Substitutions in a nanobody directed at a DUF1040 family protein

The target is a DUF1040 family protein from Bacillaceae: MNEKKRETERINRMLRLFQEIWETNSDMRFFQLMDMLQREYASKKNGYGKREGFELDSKGYKFPISFVDLFYLEDNVFEEFLQEYINEVENRK

The starting nanobody, numbered sequentially along its chain, is: EVQLVESGGGLVQAGGSLRLSCVASGIPLRLYRIAWYRQPPGNERDWVATIQYNDINYADSVKGRFTVSRDNAKNTLYLQMNSLEPEDTATYYCWDSEHRIWGQGTLVTVSS

In silico complex, binder last:
């Protein structure tokens, strides 16, 4: 059993940050917003989590795609990124 | 109703450059995976490039010569084509993979 438990209060903090970002991008579906944030993270962190794959077009031909896999990223690191993202967007206004 | 309208095609000498535009209505381009395809005369459509958010992928045949960009304020996707070759002669289309919508195409002719 883990002796250390991730703090429950982080859930509300991260959800509020996420809500704030989503409210300013409310034309995005949830997973479009997630795709954007994951790509923003990877861009700032020298490509961390970036993966490559293929999809099929309407005629069955492969074309390359990319996605970002943040499975191993700790919540406190991503929370810090979300705060930085919000600050940068607000400073550009 | 979702529409994509390509423009900027024309006749150009080999080694020249052209910039194509794809203007969208009914969708904000920044939210969707949009591709450039081309159809050489008498052949099937070939994939050229894809943009999703800020990630861009190119077909090997155009890497280093073609560049995709997007102007979100104008809801317009661009294809900058440099070092054009006669083999680049085709009708160029933009494609929205989610809505499965094609534009009408714009013809590029590269003469030797």
């Amino acid at each position: 059993m883990n002796e250390k438990k991730r703090e429950t209060e982080r859930i509300n903090r991260m959800l509020r940050l996420f809500q704030e970002i989503w409210e300013t991008n409310s034309d995005m579906r949830f997973f479009q917003l997630m795709d954007m944030l994951q790509r923003e993270y990877a861009s700032k962190k020298n490509g961390y989590g970036k993966r490559e794959g293929f999809e099929l077009d309407s005629k069955g031909y492969k074309f390359p795609i990319s996605f970002v896999d943040l499975f191993y990223l700790e919540d406190n690191v991503f929370e810090e990124f979300l705060q930085e993202y919000i600050n940068e967007v607000e400073n550009r206004k | 109703e979702v529409q994509l309208v390509e423009s900027g095609g024309g006749l150009v000498q080999a080694g020249g450059s052209l910039r194509l535009s794809c203007v969208a209505s009914g969708i904000p381009l920044r939210l969707y995976r949009i591709a450039w395809y081309r159809q050489p005369p008498g052949n099937e459509r070939d994939w050229v490039a894809t943009i999703q958010y800020n990630d861009i992928n190119y077909a090997d045949s155009v890497k280093g010569r073609f560049t995709v960009s997007r102007d979100n304020a104008k809801n317009t996707l661009y294809l900058q084509m440099n070092s054009l070759e006669p083999e680049d002669t085709a009708t160029y289309y933009c494609w929205d993979s989610e809505h499965r919508i094609w534009g009408q195409g714009t013809l590029v002719t590269v003469s030797s």

All structures and effects on binding described here are computed by a model rather than measured.

1. The first variant introduces R30K into CDR1 of the starting nanobody, which serves as the template until a variant improves on it. R30 forms a salt bridge with target D27. The substitution is computed to be unfavorable, and the variant cannot be placed reliably on the target. Since lysine keeps the positive charge, the reach or hydrogen-bonding geometry of arginine may be what matters.

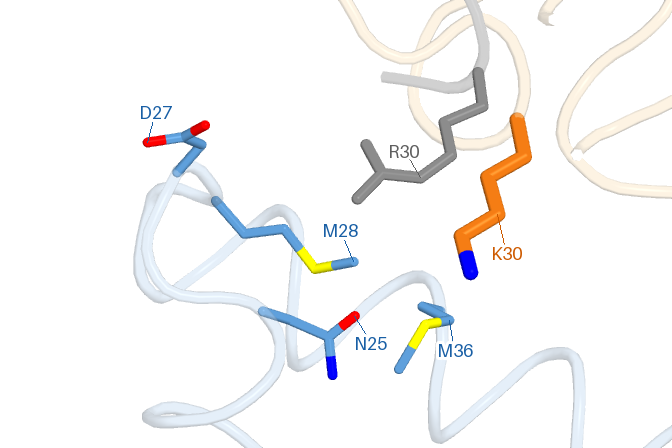
R30K near target N25, D27 and M28, with the old side chain in gray, the new one in orange and target residues in blue. Only one of the repeated predictions is pictured each time, with dashes for its possible hydrogen bonds; the text goes by what most predictions agree on, which may be fewer bonds.

2. L31F+R33L+Y53H+D55V alters two loops. In CDR1, L31 contacts target D27, M28 and Q32, while R33 pairs with target E55 and lies against F63 and I65. In CDR2, Y53 contacts target M36, R39 and E40, and D55 pairs with target R39 and K50. The variant scores far below the template. No reliable binding geometry emerges, and the loss cannot be assigned to any one substitution.

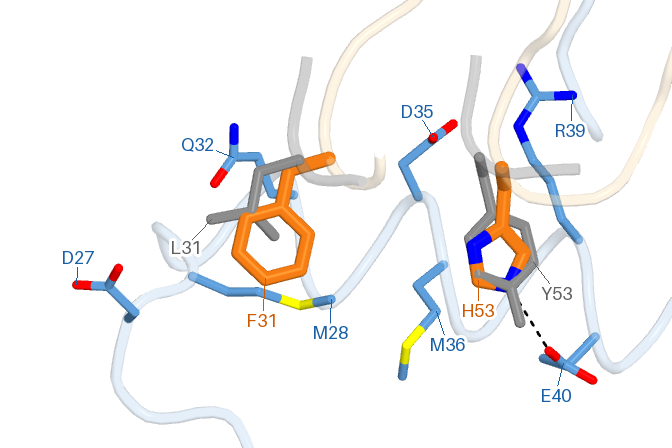
Y53H and L31F with target D27, M28, Q32, M36, R39 and E40.

3. D55Y replaces the CDR2 aspartate that forms salt bridges with target R39 and K50. It is predicted to destabilize the complex. The tyrosine rests against target R39 and E40 and hydrogen-bonds to the R39 backbone, while binder Y53 loses its hold on E40. The new contacts probably fail to make up for a negative charge set between two basic side chains.

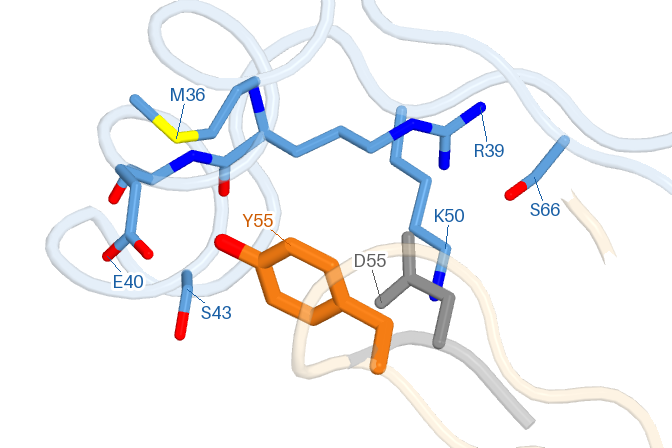
D55Y with target R39, E40, S43 and K50.

4. N57V changes a CDR2 asparagine that only grazes target S66. The variant scores above the template and takes its place. Valine makes only marginal contact with target P64, and binder D55 loses its packing against target R39 while keeping the salt bridge. These contacts do not explain the gain.

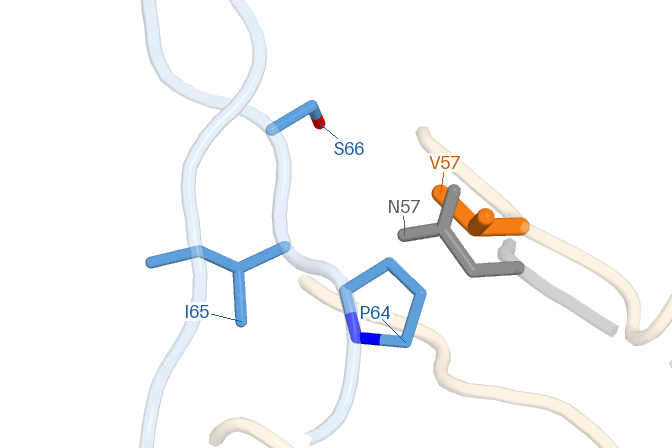
N57V beside target P64, I65 and S66.

5. P28L replaces a CDR1 proline that has no persistent contact with the target. The variant scores level with the template and is not carried forward. Leucine merely brushes target D27, suggesting that this position is too peripheral to contribute much.

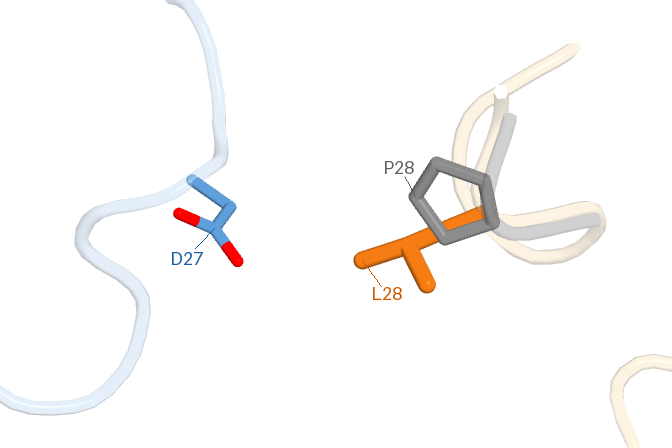
P28L beside target D27.

6. Q52L acts on a CDR2 glutamine that hydrogen-bonds to target D35 and R39 and lies against the latter. The substitution is expected to hurt binding. Leucine still touches R39 but forms neither hydrogen bond, and binder R33 loses its salt bridge to target E55 and sits near the like-charged R39. A polar side chain appears better suited to these charged surroundings.

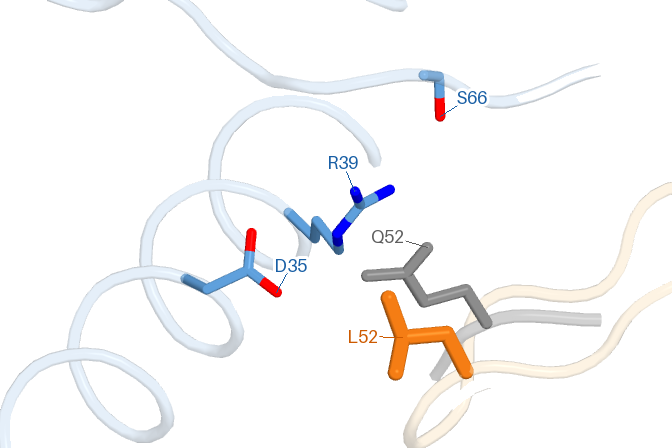
Q52L with target D35, R39 and S66.

7. D55F puts phenylalanine in place of the aspartate paired with target R39 and K50. It is computed to be strongly unfavorable. The ring lies against target R39, E40 and S43, but both salt bridges disappear and binder Y53 again loses contact with E40. Added surface contact seems a poor exchange for charge complementarity here.

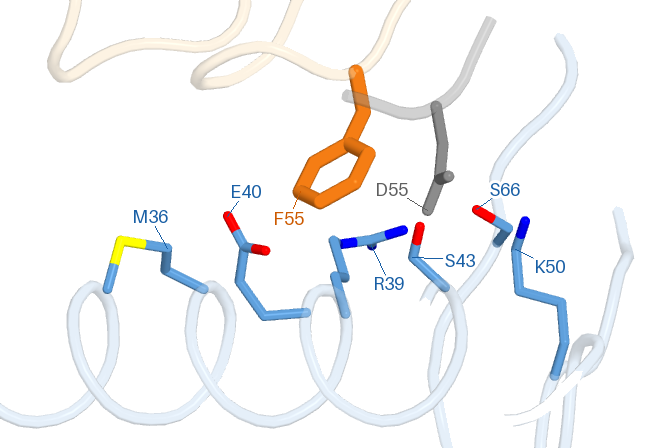
D55F with target R39, E40, S43 and K50.

8. D55Y recurs, now on the template carrying V57, where D55 still pairs with target R39 and K50. The variant scores far below the template. Tyrosine contacts target R39, E40 and S43 and hydrogen-bonds to E40, while binder Y53 trades E40 for target Q32 and D35. Both aromatic replacements thus remove the salt bridges and disturb a neighbor, either of which may account for the loss.

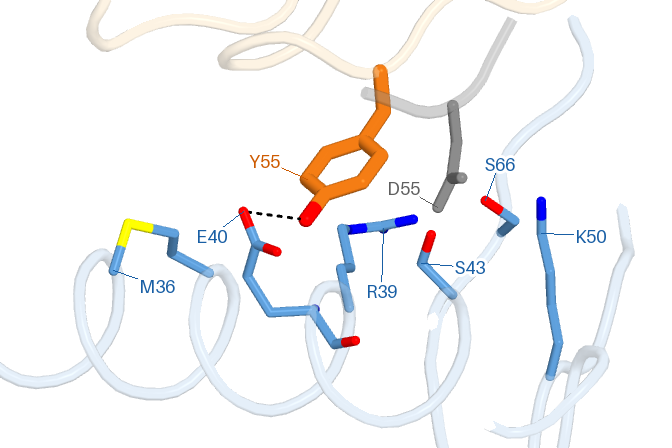
D55Y in the V57 background, with target R39, E40, S43 and K50.

9. Y53P replaces the CDR2 tyrosine that lies along the target helix at M36, R39 and E40 and hydrogen-bonds to E40. It is predicted to destabilize the complex severely, and the binding geometry is left uncertain. Proline offers no aromatic surface and restricts the backbone, so it may both remove contacts and distort the loop.

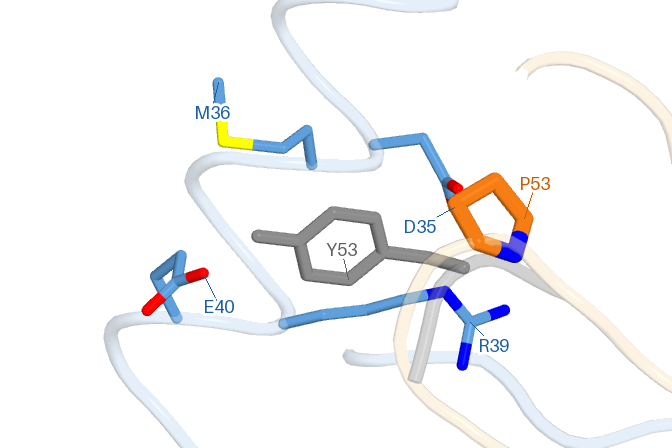
Y53P with target D35, M36, R39 and E40.

10. Q52Y exchanges the glutamine bonded to target D35 and R39 for tyrosine. The result is computed to be highly unfavorable. There is no dependable structure to interpret, but a large, rigid ring may be unable to fit where the flexible amide makes its hydrogen bonds.

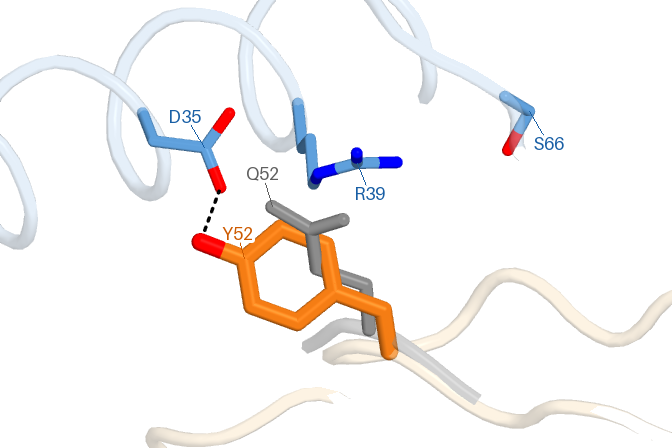
Q52Y with target D35, R39 and S66.

11. Q52E+E98V changes the same glutamine, partner to target D35 and R39, and the CDR3 glutamate that pairs with target R29. The combination is expected to hurt binding greatly. Binder E52 forms a salt bridge with target R39, touches I65 and hydrogen-bonds to S66, whereas V98 has no lasting target contact. Losing the R29 salt bridge may be costly, as may placing an acid near target D35, but the two effects are not separated.

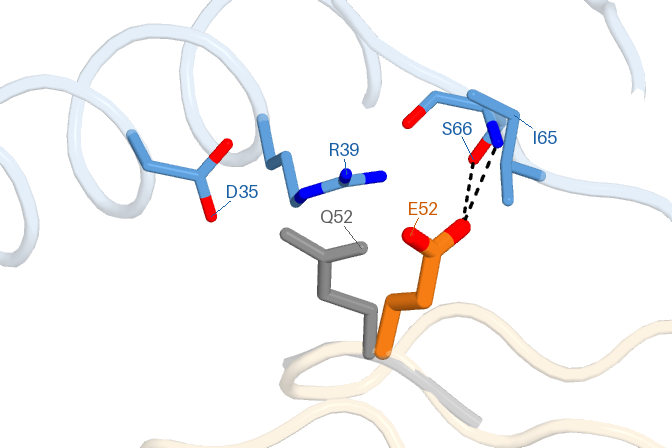
Q52E with target D35, R39, I65 and S66.

12. Q52R places arginine at the position that hydrogen-bonds to target D35 and R39. The variant scores far below the template and has no well-defined placement. Crowding and repulsion from R39 are plausible causes. Together with the leucine and tyrosine results, this suggests a site suited to a polar residue of moderate size.

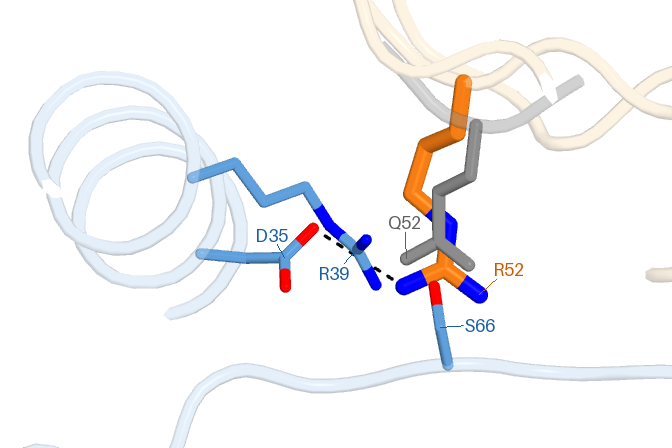
Q52R with target D35, R39 and S66.

13. Y53I substitutes a branched aliphatic residue for the tyrosine that contacts target M36, R39 and E40. It is computed to be unfavorable. Isoleucine keeps only the contact with M36 and offers no hydrogen bond to E40. Hydrophobicity alone therefore seems insufficient for this stretch of helix.

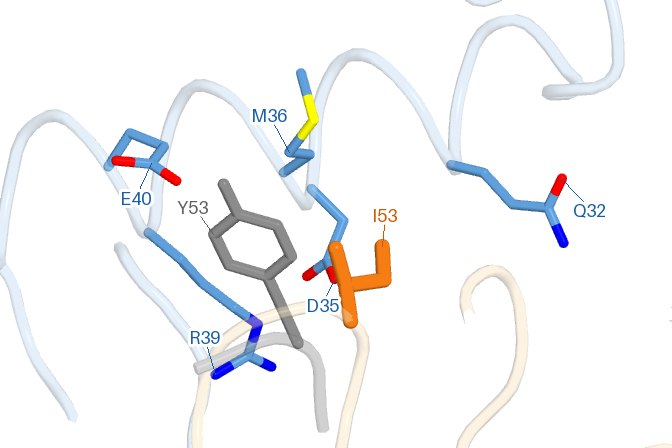
Y53I with target M36, R39 and E40.

14. Y53W substitutes a larger aromatic residue for that tyrosine, which spans target M36, R39 and E40. It is predicted to stabilize the complex and enters the template. Tryptophan retains the packing against M36 and R39 and the hydrogen bond to E40, and also reaches target M28. The indole probably helps by covering more nonpolar surface while still supplying a hydrogen-bond donor.

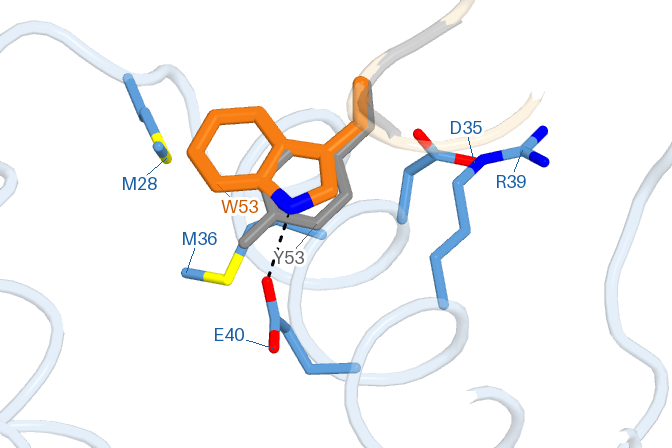
Y53W with target M28, M36, R39 and E40.

15. N54R+V57M changes two CDR2 residues in light contact with the target: N54 near target R39, E40 and S43, and V57 near target P64, I65 and S66. The pair is expected to help binding, and both are carried forward. R54 forms a salt bridge with target E40 and lies against S43, while M57 extends over target strand residues E52, P64, I65 and S66. The longer side chains appear to close gaps, although their separate contributions are unknown.

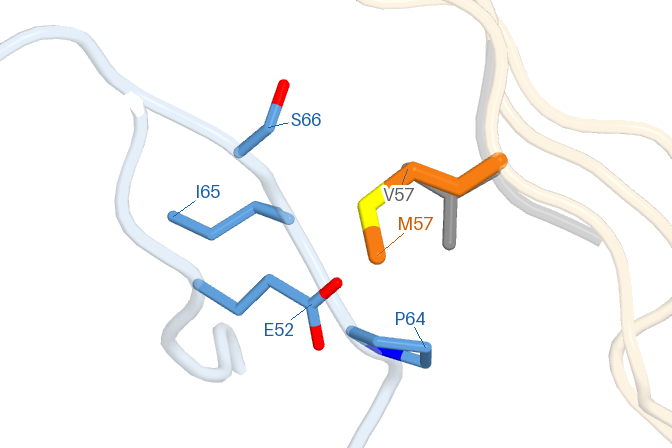
V57M with target E52, P64, I65 and S66.

16. L31N+W95Y+S97D+R100S spans CDR1 and CDR3. L31 lies against target D27 and M28, with a backbone hydrogen bond to Q32, and W95 rests on target D57 and F63. S97 grazes target E55 and F63, as R100 does target D57 and S58. The variant is computed to be favorable and becomes the template. N31 keeps the M28 and Q32 contacts and hydrogen-bonds to the side chain and backbone of D27. Y95 contacts D57 and bonds to the S58 backbone, D97 lies against F63, and S100 remains marginal. Binder R30 gains a hydrogen bond to target N25, although binder R33 loses its salt bridge to E55. Better hydrogen bonding to two polar target loops may explain the gain, but no substitution is isolated.

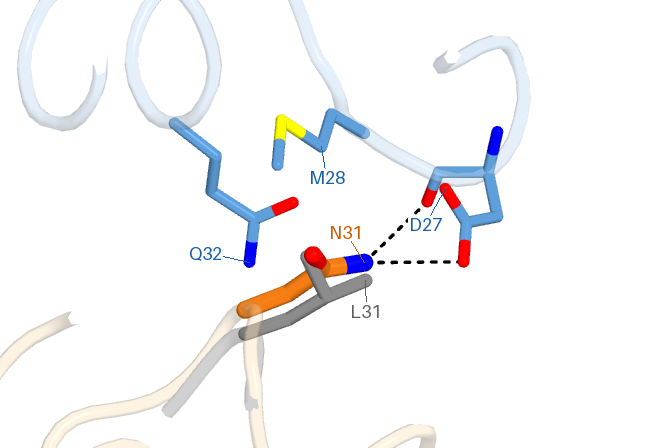
L31N with target D27, M28 and Q32.

17. S100R restores arginine in CDR3, where serine only skims target S58. The change is computed to be about neutral, and the template keeps serine. Arginine hydrogen-bonds to the backbone of target D57 and rests against S58, without evident benefit. The preceding gain therefore probably arises among the other three substitutions.

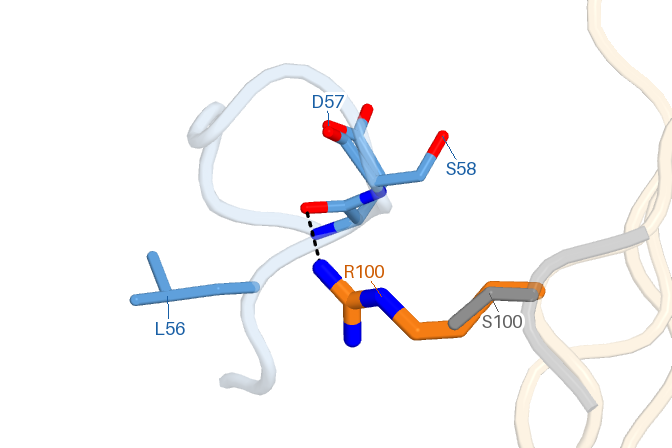
S100R with target L56, D57 and S58.

18. R33P+W53Y+Y95W+S100R combines a CDR1 proline with three reversions. In the template, R33 lies against target F63 and I65, W53 contacts target M28, M36, R39 and E40, Y95 engages target D57 and S58, and S100 grazes S58. The variant is predicted to destabilize the complex greatly. P33, W95 and R100 make no persistent contacts, and Y53 does not reach M28. Binder R30 also loses its salt bridge to target D27, and framework Y37 loses target D57. Such widespread losses suggest a shifted interface, though the responsible substitutions cannot be singled out.

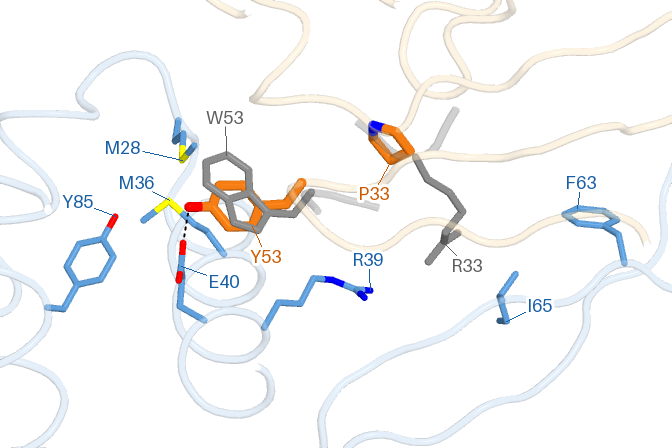
W53Y and R33P with target M28, M36, R39, E40, F63 and I65.

19. N31G+D97I+E98N+S100N again alters CDR1 and CDR3. N31 engages target D27, M28 and Q32, D97 touches target F63, E98 pairs with target R29, and S100 skims target S58. The variant scores below the template. G31 keeps only the backbone bond to Q32, and N98 scarcely reaches R29, while I97 and N100 make much the same contacts as their predecessors. The lost D27 hydrogen bonds and R29 salt bridge are plausible causes, but neither is tested alone.

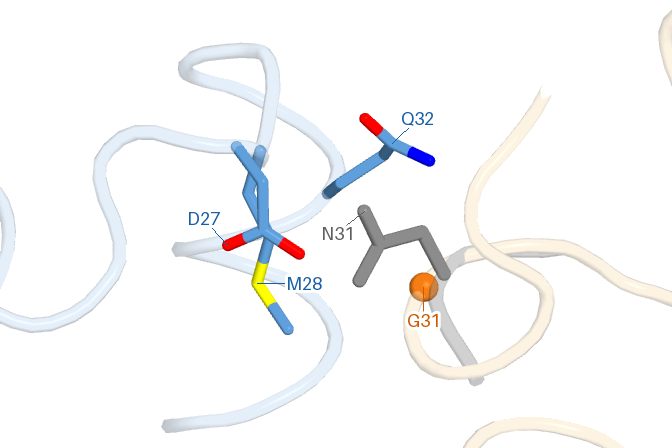
N31G with target D27, M28 and Q32.

The best design overall is variant 16, which carries L31N+Y53W+N54R+N57M+W95Y+S97D+R100S. It scores far above the starting nanobody, and its interface is predicted with confidence. Its sequence is: EVQLVESGGGLVQAGGSLRLSCVASGIPLRNYRIAWYRQPPGNERDWVATIQWRDIMYADSVKGRFTVSRDNAKNTLYLQMNSLEPEDTATYYCYDDEHSIWGQGTLVTVSS

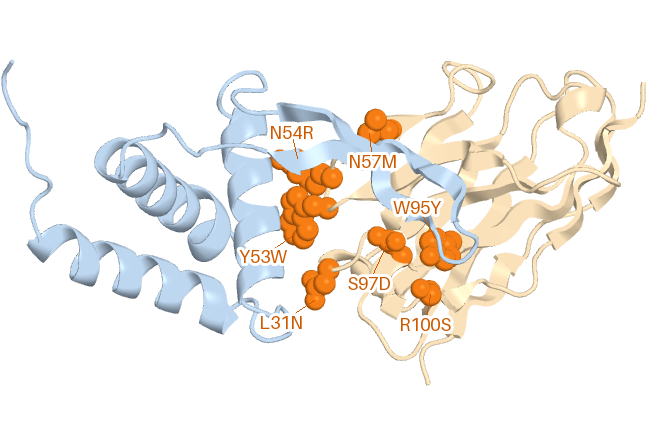
The final complex, with the target in pale blue, the binder in pale orange and the side chains that differ from the start as orange spheres.

The predictions favor a binder whose CDR2 matches both the shape and the charges of the target helix. Binder position 53 prefers a large aromatic hydrogen-bond donor, with tryptophan covering target M28, M36 and R39 and bonding to E40. Position 55 favors aspartate, paired with target R39 and K50. Position 52 favors glutamine, which in the final design contacts target R39 and I65 and bonds to S66. Binder R54 and M57 are supported as a pair, one meeting target E40 and the other covering the strand from P64 to S66.

Outside CDR2, the predictions favor arginine at binder position 30, opposite target D27. Evidence from combined substitutions also supports N31 at the same target loop, R33 against target F63 and I65, Y95 at target D57 and S58, and E98 opposite target R29. Binder positions 28 and 100 appear indifferent to the single changes tried. The predictions argue against lysine at 30, leucine, tyrosine or arginine at 52, proline or isoleucine at 53, and aromatic residues at 55, even where these add contacts.